Student: The target is a ketosteroid isomerase-like protein from Streptosporangiales.

Target sequence: MHPVITAFYRALQEADVEALVRLLHPEFEGRVAPGMPYGVGGVHRGPEDMLVNVWGVIARHYRTAPYAESCVAGPDGTFVVTGRYRGTAVATGRPYEAEFAHVLRLRDDRIVALHQYTDTAKWHEALAA

Starting minibinder: SETEDLITLVRVWIGVADDALETGQTDFLRVWANIVGKSKSKNEAVLRVKEAFKKYPDLTEDQVKKIKKILEKILKDLEELLAAEEAAAQ

Modelled complex:
């Protein structure tokens, strides 16, 4: 697996914001599964938007991290990573897992795009009382 | 650049502080404060961020507001530094 991608999942698992800022391209665009709870779905422009409005919001409501299980290299700096999120919902304490696919594009040894597909039903089910 | 990365990082901390003020939940801000506390950076801006969290460790609403004001001043200083660096490079 490409070293930048390995470092990216480690930084998410460790909540290492300094590393995430270094790993994301200034022109980063994140496309998050539209069915995600808390309004985080959709297109996010720039590292600050992704960090605050997606990962920050998720971390408030879940203690969770993504774990990569496979990586397929494509052309033009594109990679498809599959795996699962594992963790708990903060409000309920319920454990959950949600499969994901991340389409990543690298530029200048930084991640310039992330498109997330995930099993949003699992994210919602964890919140149910 | 390093200065641009620092500006992005400080803006993230400001955003997380705002989120804590809006929601009343500081758990995420505390995790991120701990991360910066472990940073080995000798950069003056990072040291100032570390000191802000040390000064206001309980992260009460009032303390978070004070931290945010410090972060905003650090951001302004970094933006001025970046402008000076860009002018010197021309």

Tutor: All the structures and outcomes here are computed predictions, untested by experiment.

Student: The first step is Arg11→Pro, in the binder's first helix, where the arginine rests against target Glu48. What happens?

Tutor: Predicted binding is greatly reduced, and the binder has no reliable placement on the target. Proline probably disrupts the helix as well as removing the contact. The start remains the working design.

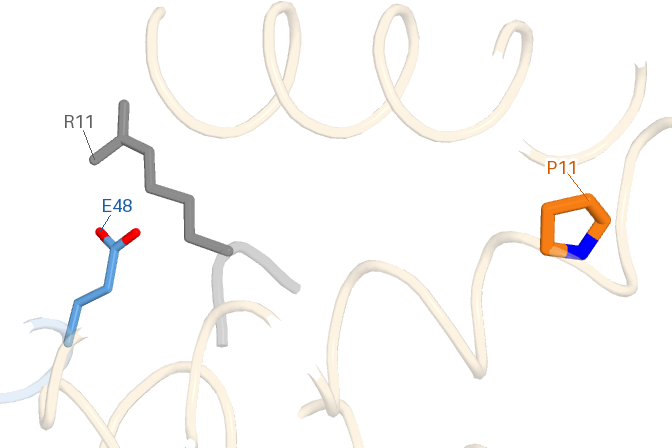
Arg11→Pro overlaid on the earlier pose near target Glu48, with the old side chain gray, the new one orange and target residues blue. Each close-up shows one of several predicted models, with close polar atoms joined by dashes; the description keeps to bonds found in a majority of the models.

Student: What about Asp5→Glu/Arg11→Met? Asp5, also in the first helix, touches target Val21 and forms a salt bridge with target Arg110, while Arg11 meets target Glu48.

Tutor: The pair is expected to hurt badly, leaving the pose uncertain. Glutamate keeps the charge but reaches farther, and methionine is uncharged. Either could be responsible.

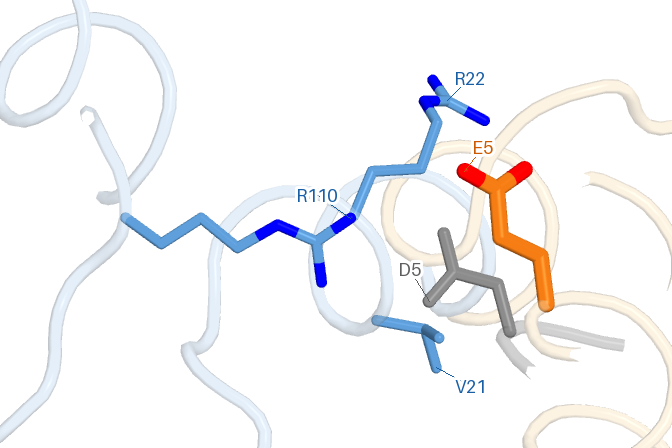
Asp5→Glu overlaid on the earlier pose, with target Val21, Arg22 and Arg110.

Student: And Val12→Ile/Phe28→Tyr? Val12 sits against target Glu48, Leu51 and Val52, and Phe28, in the second helix, against target Gly56 and Ala59.

Tutor: The modelled interface deteriorates, with no dependable pose. Both replacements add bulk, which may crowd the target's helices, but their effects can't be separated.

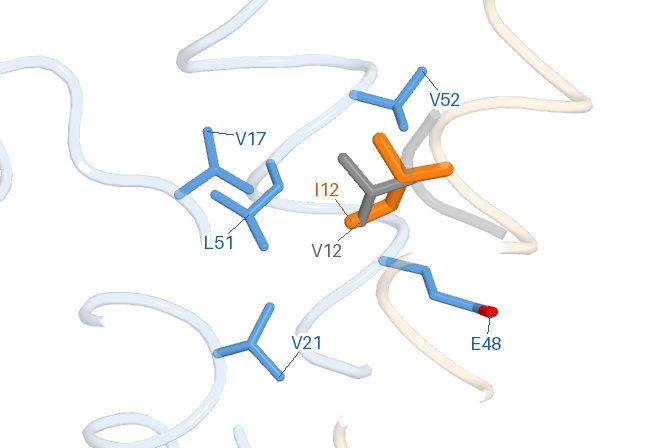
Val12→Ile among target Val17, Val21, Glu48, Leu51 and Val52.

Student: Next is Leu9→His/Arg11→Tyr. Leu9 lies on target Val17, Glu18 and Val21, and Arg11 on target Glu48.

Tutor: This is predicted to diminish binding sharply, and no clear arrangement emerges. Polar histidine may suit the valines poorly, though losing the arginine could be enough.

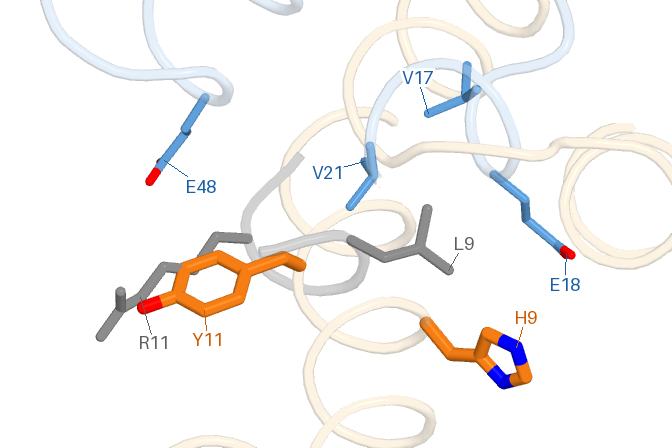
Leu9→His/Arg11→Tyr overlaid on the earlier pose, with target Val17, Glu18, Val21 and Glu48.

Student: What does Asp5→Arg do, where the aspartate pairs with target Arg110?

Tutor: Predicted binding is much reduced, and the binder's position is unresolved. A positive charge facing target Arg110 probably turns attraction into repulsion.

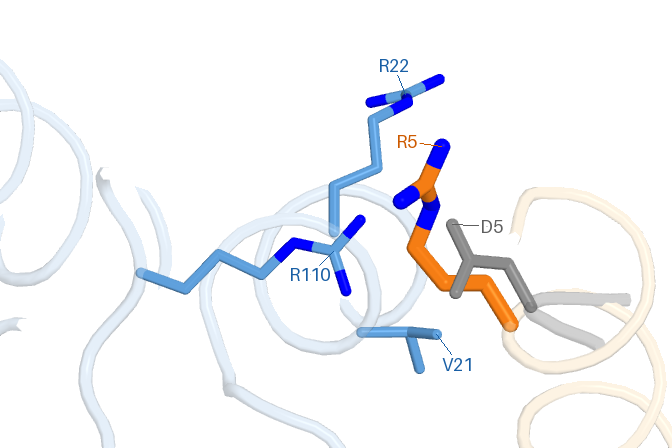
Asp5→Arg beside target Val21, Arg22 and Arg110.

Student: And Asp5→Trp, at that same contact with target Val21 and Arg110?

Tutor: It is expected to hurt, though less severely. There is no trustworthy pose to inspect, but tryptophan cannot form the salt bridge, which is a plausible cause.

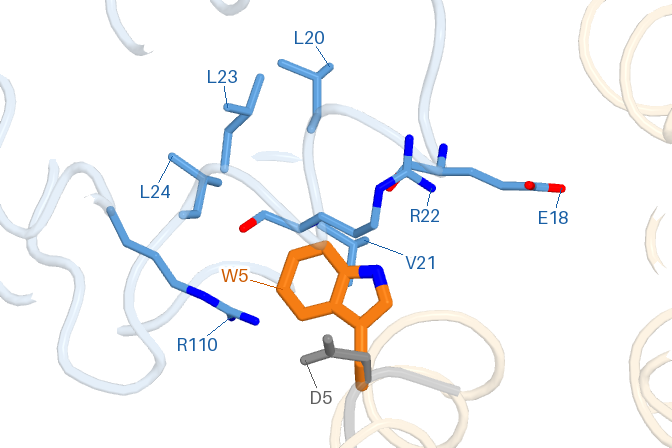
Asp5→Trp overlaid on the earlier pose, with target residues including Glu18, Val21, Arg22 and Arg110.

Student: In the binder's second helix, Asp27 forms a salt bridge with target Arg63. How does Asp27→Asn fare?

Tutor: Predicted binding is reduced, and the placement becomes doubtful. Asparagine is similar in size but neutral, which suggests the charge matters. The working design is still the start.

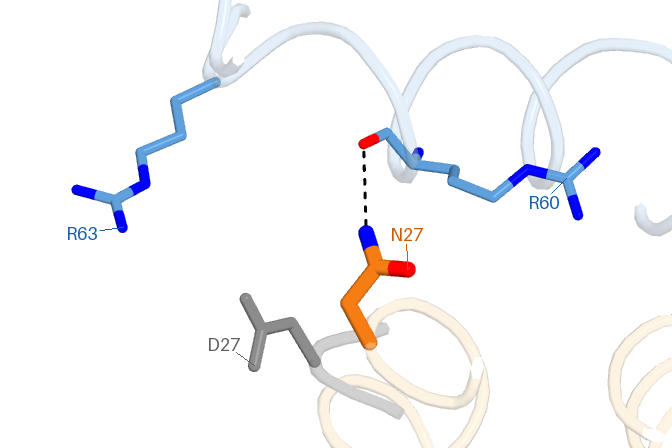
Asp27→Asn near target Arg60 and Arg63.

Student: What about Val16→Tyr? This first-helix valine only grazes target Val52.

Tutor: The modelled interface improves greatly. Tyr16 reaches target Val17, Leu51 and Val52 and hydrogen-bonds to the backbone of Leu51. Binder Trp32 also gains contact with target Ala59. The ring probably fills hydrophobic space that valine leaves empty, with the hydroxyl anchoring it. This becomes the working design.

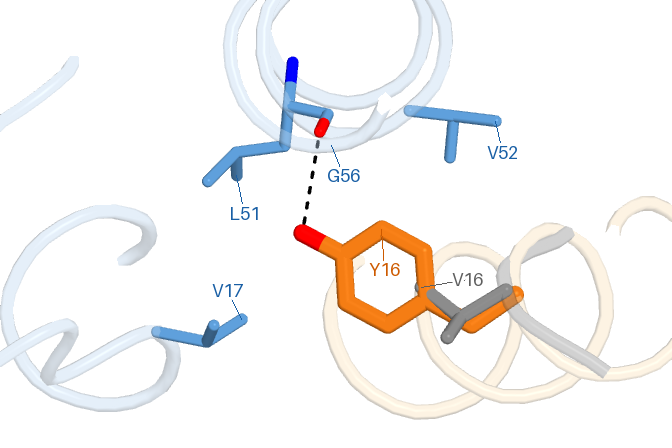
Val16→Tyr with target Val17, Leu51, Val52 and Gly56.

Student: On that design, what does Asp5→Ser do? Asp5 still meets target Val21 and Arg110.

Tutor: It is predicted to diminish binding greatly. Serine loses the salt bridge and hardly reaches target Val21. Binder Trp13, Phe28 and Trp32 also lose contact with target Val17, Arg60 and Ala59, respectively, so the charge pair may help seat the whole binder.

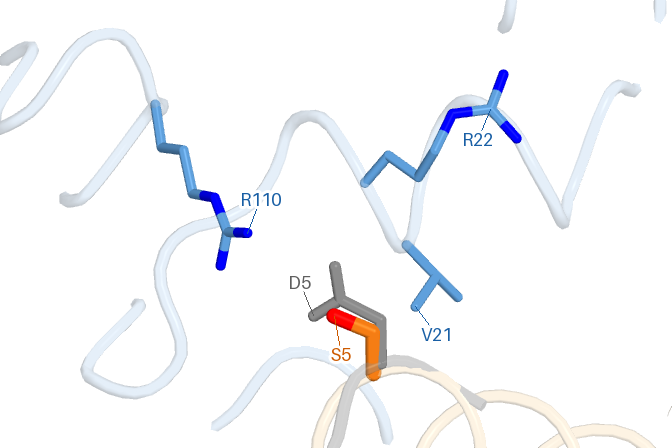
Asp5→Ser beside target Val21, Arg22 and Arg110.

Student: And Tyr16→Phe/Gln25→Gly? Tyr16 touches target Val17, Leu51 and Val52, while Gln25, in the binder's loop, just brushes target Arg60.

Tutor: Predicted binding is reduced. Phe16 keeps both target valines but loses Leu51 and the hydrogen bond, and Gly25 makes no lasting contact. The missing hydroxyl is a reasonable suspect, but glycine may also loosen the loop.

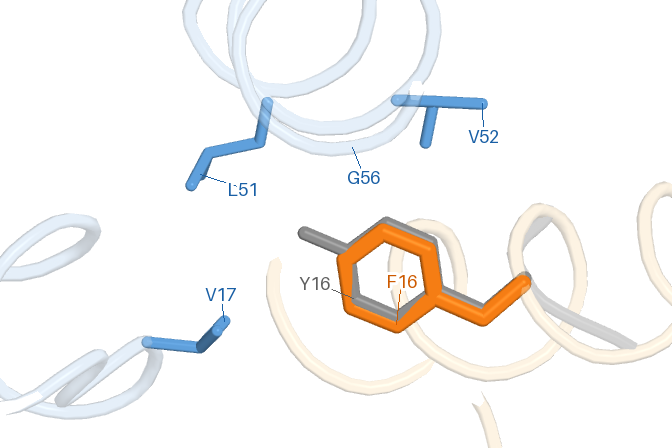
Tyr16→Phe with target Val17, Leu51, Val52 and Gly56.

Student: How about Arg11→His/Phe28→Tyr? Here Arg11 touches target Glu48, and Phe28 touches target Ala59 and Arg60.

Tutor: The modelled interface deteriorates severely, with no settled pose. Histidine is shorter than arginine and mostly neutral, so it may partner the glutamate poorly. The tyrosine's share is unknown.

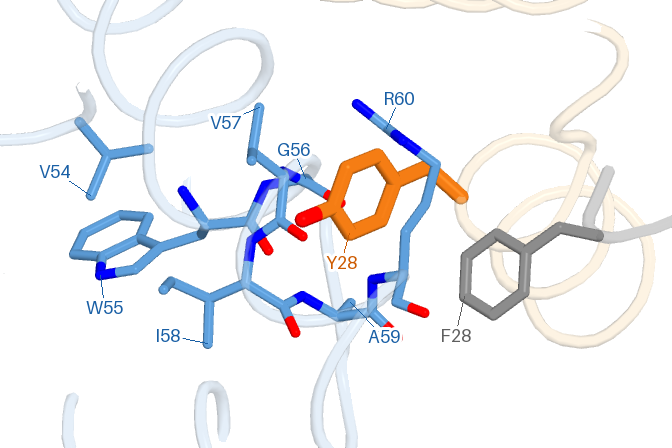
Phe28→Tyr overlaid on the earlier pose, along target Val54 to Arg60.

Student: What if Arg11→Tyr comes alone, changing just the side chain that meets target Glu48?

Tutor: That is expected to hurt greatly, and the binder can't be placed with confidence. This step isolates position 11, where an aromatic ring seems a poor substitute for a long, positive side chain.

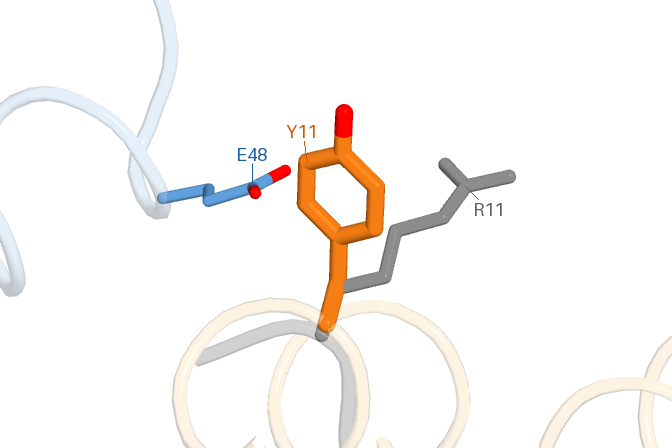
Arg11→Tyr overlaid on the earlier pose, beside target Glu48.

Student: And Arg11→Lys, at the same contact with target Glu48?

Tutor: Predicted binding is reduced, though less than with tyrosine. Lysine still touches target Glu48, but binder Trp13 and Trp32 come away from target Val17 and Ala59, respectively. Positive charge probably does part of the job, with arginine's reach or broad tip adding more.

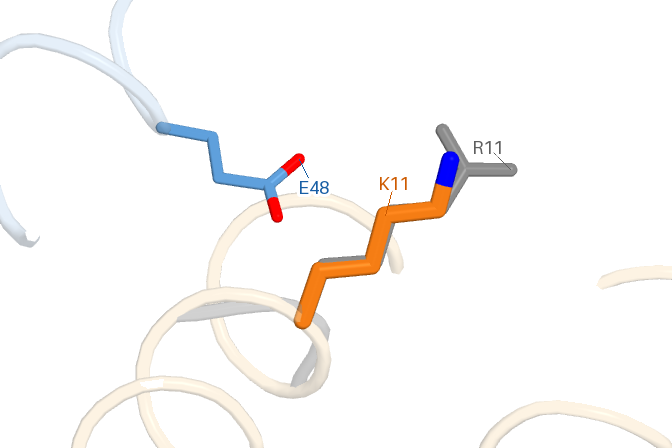
Arg11→Lys beside target Glu48.

Student: Next is Gly15→Lys/Trp32→Val. Gly15, in the first helix, scarcely meets target Val52. Trp32, in the second, lies against target Ala15, Val17 and Ala59.

Tutor: Together they are predicted to boost binding. Lys15 rests on target Val52 and binder Ile35 gains target Asp16, although Val32 has no stable contact and binder Trp13 and Phe28 lose target Val17 and Arg60, respectively. Lysine may add packing and steady the helix, but neither replacement can be credited alone. Both join Tyr16 in the working design.

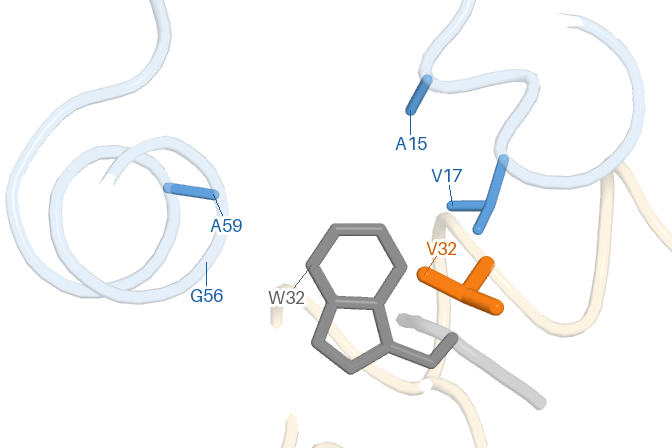
Trp32→Val with target Ala15, Val17, Gly56 and Ala59.

Student: What about Asp5→Trp/Lys15→Arg? Asp5 contacts target Val21 and Arg110, and Lys15 contacts target Val52.

Tutor: The pair is expected to hurt. Trp5 spreads over target Glu18, Val21 and Arg22. Arg15 keeps target Val52, forms a salt bridge with target Glu48 and hydrogen-bonds to target Asn53, while binder Glu2 pairs with target Arg22. These gains don't explain the outcome, but losing the bridge to target Arg110 may outweigh them.

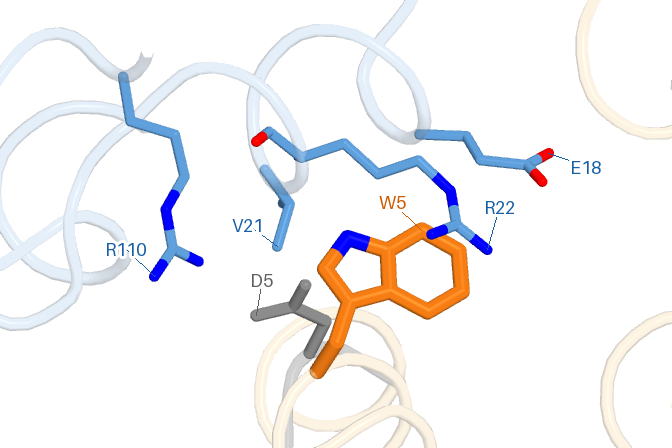
Asp5→Trp with target Glu18, Val21, Arg22 and Arg110.

Student: And Phe28→Asp, where the ring rests on target Ala59?

Tutor: Predicted binding is greatly reduced. Asp28 only skims target Gly56, Ala59 and Arg60. Binder Tyr16 loses its packing against target Leu51, and binder Ser39 its hydrogen bond to target Glu18. A short, charged side chain probably cannot cover this nonpolar spot.

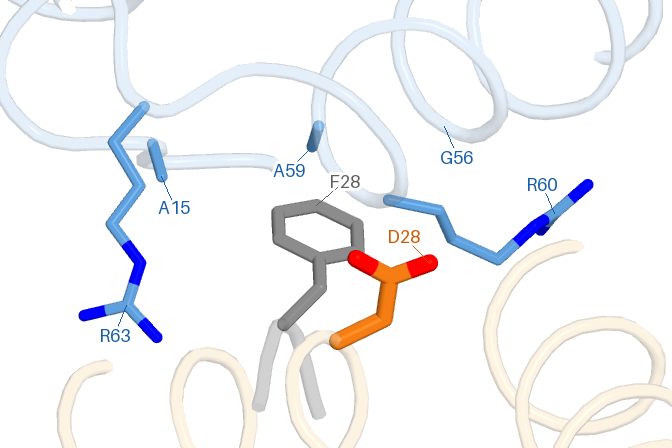
Phe28→Asp with target Ala15, Gly56, Ala59, Arg60 and Arg63.

Student: Which design ranks highest overall?

Tutor: The one carrying Gly15→Lys/Val16→Tyr/Trp32→Val, whose predicted binding is greatly improved over the start.

Its sequence: SETEDLITLVRVWIKYADDALETGQTDFLRVVANIVGKSKSKNEAVLRVKEAFKKYPDLTEDQVKKIKKILEKILKDLEELLAAEEAAAQ

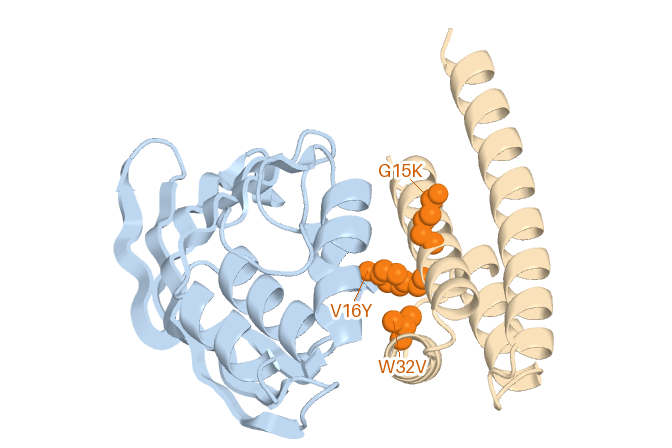
The whole final complex, with the target pale blue, the binder pale orange and side chains that differ from the start as orange spheres.

Student: So what does this target want from a binder?

Tutor: The predictions favor a first helix that covers target Val17, Val21, Leu51 and Val52 using binder Leu9, Val12 and especially Tyr16, whose hydroxyl can reach the target backbone. Around that patch, they favor binder Asp5 facing target Arg110, binder Arg11 facing target Glu48, and the nonpolar ring of binder Phe28 on target Ala59. Binder Lys15 and Val32 are favored as a pair.

Binder Asp19 pairs with target Arg60 and binder Ser39 with target Glu18, though no step tests them. Binder Asp27 is preferred to asparagine in the starting design, but its salt bridge is not among the final contacts.

The predictions argue against replacing binder Asp5 or Arg11, putting proline in the first helix, or placing an acid at position 28. They also warn that extra contacts need not mean better predicted binding.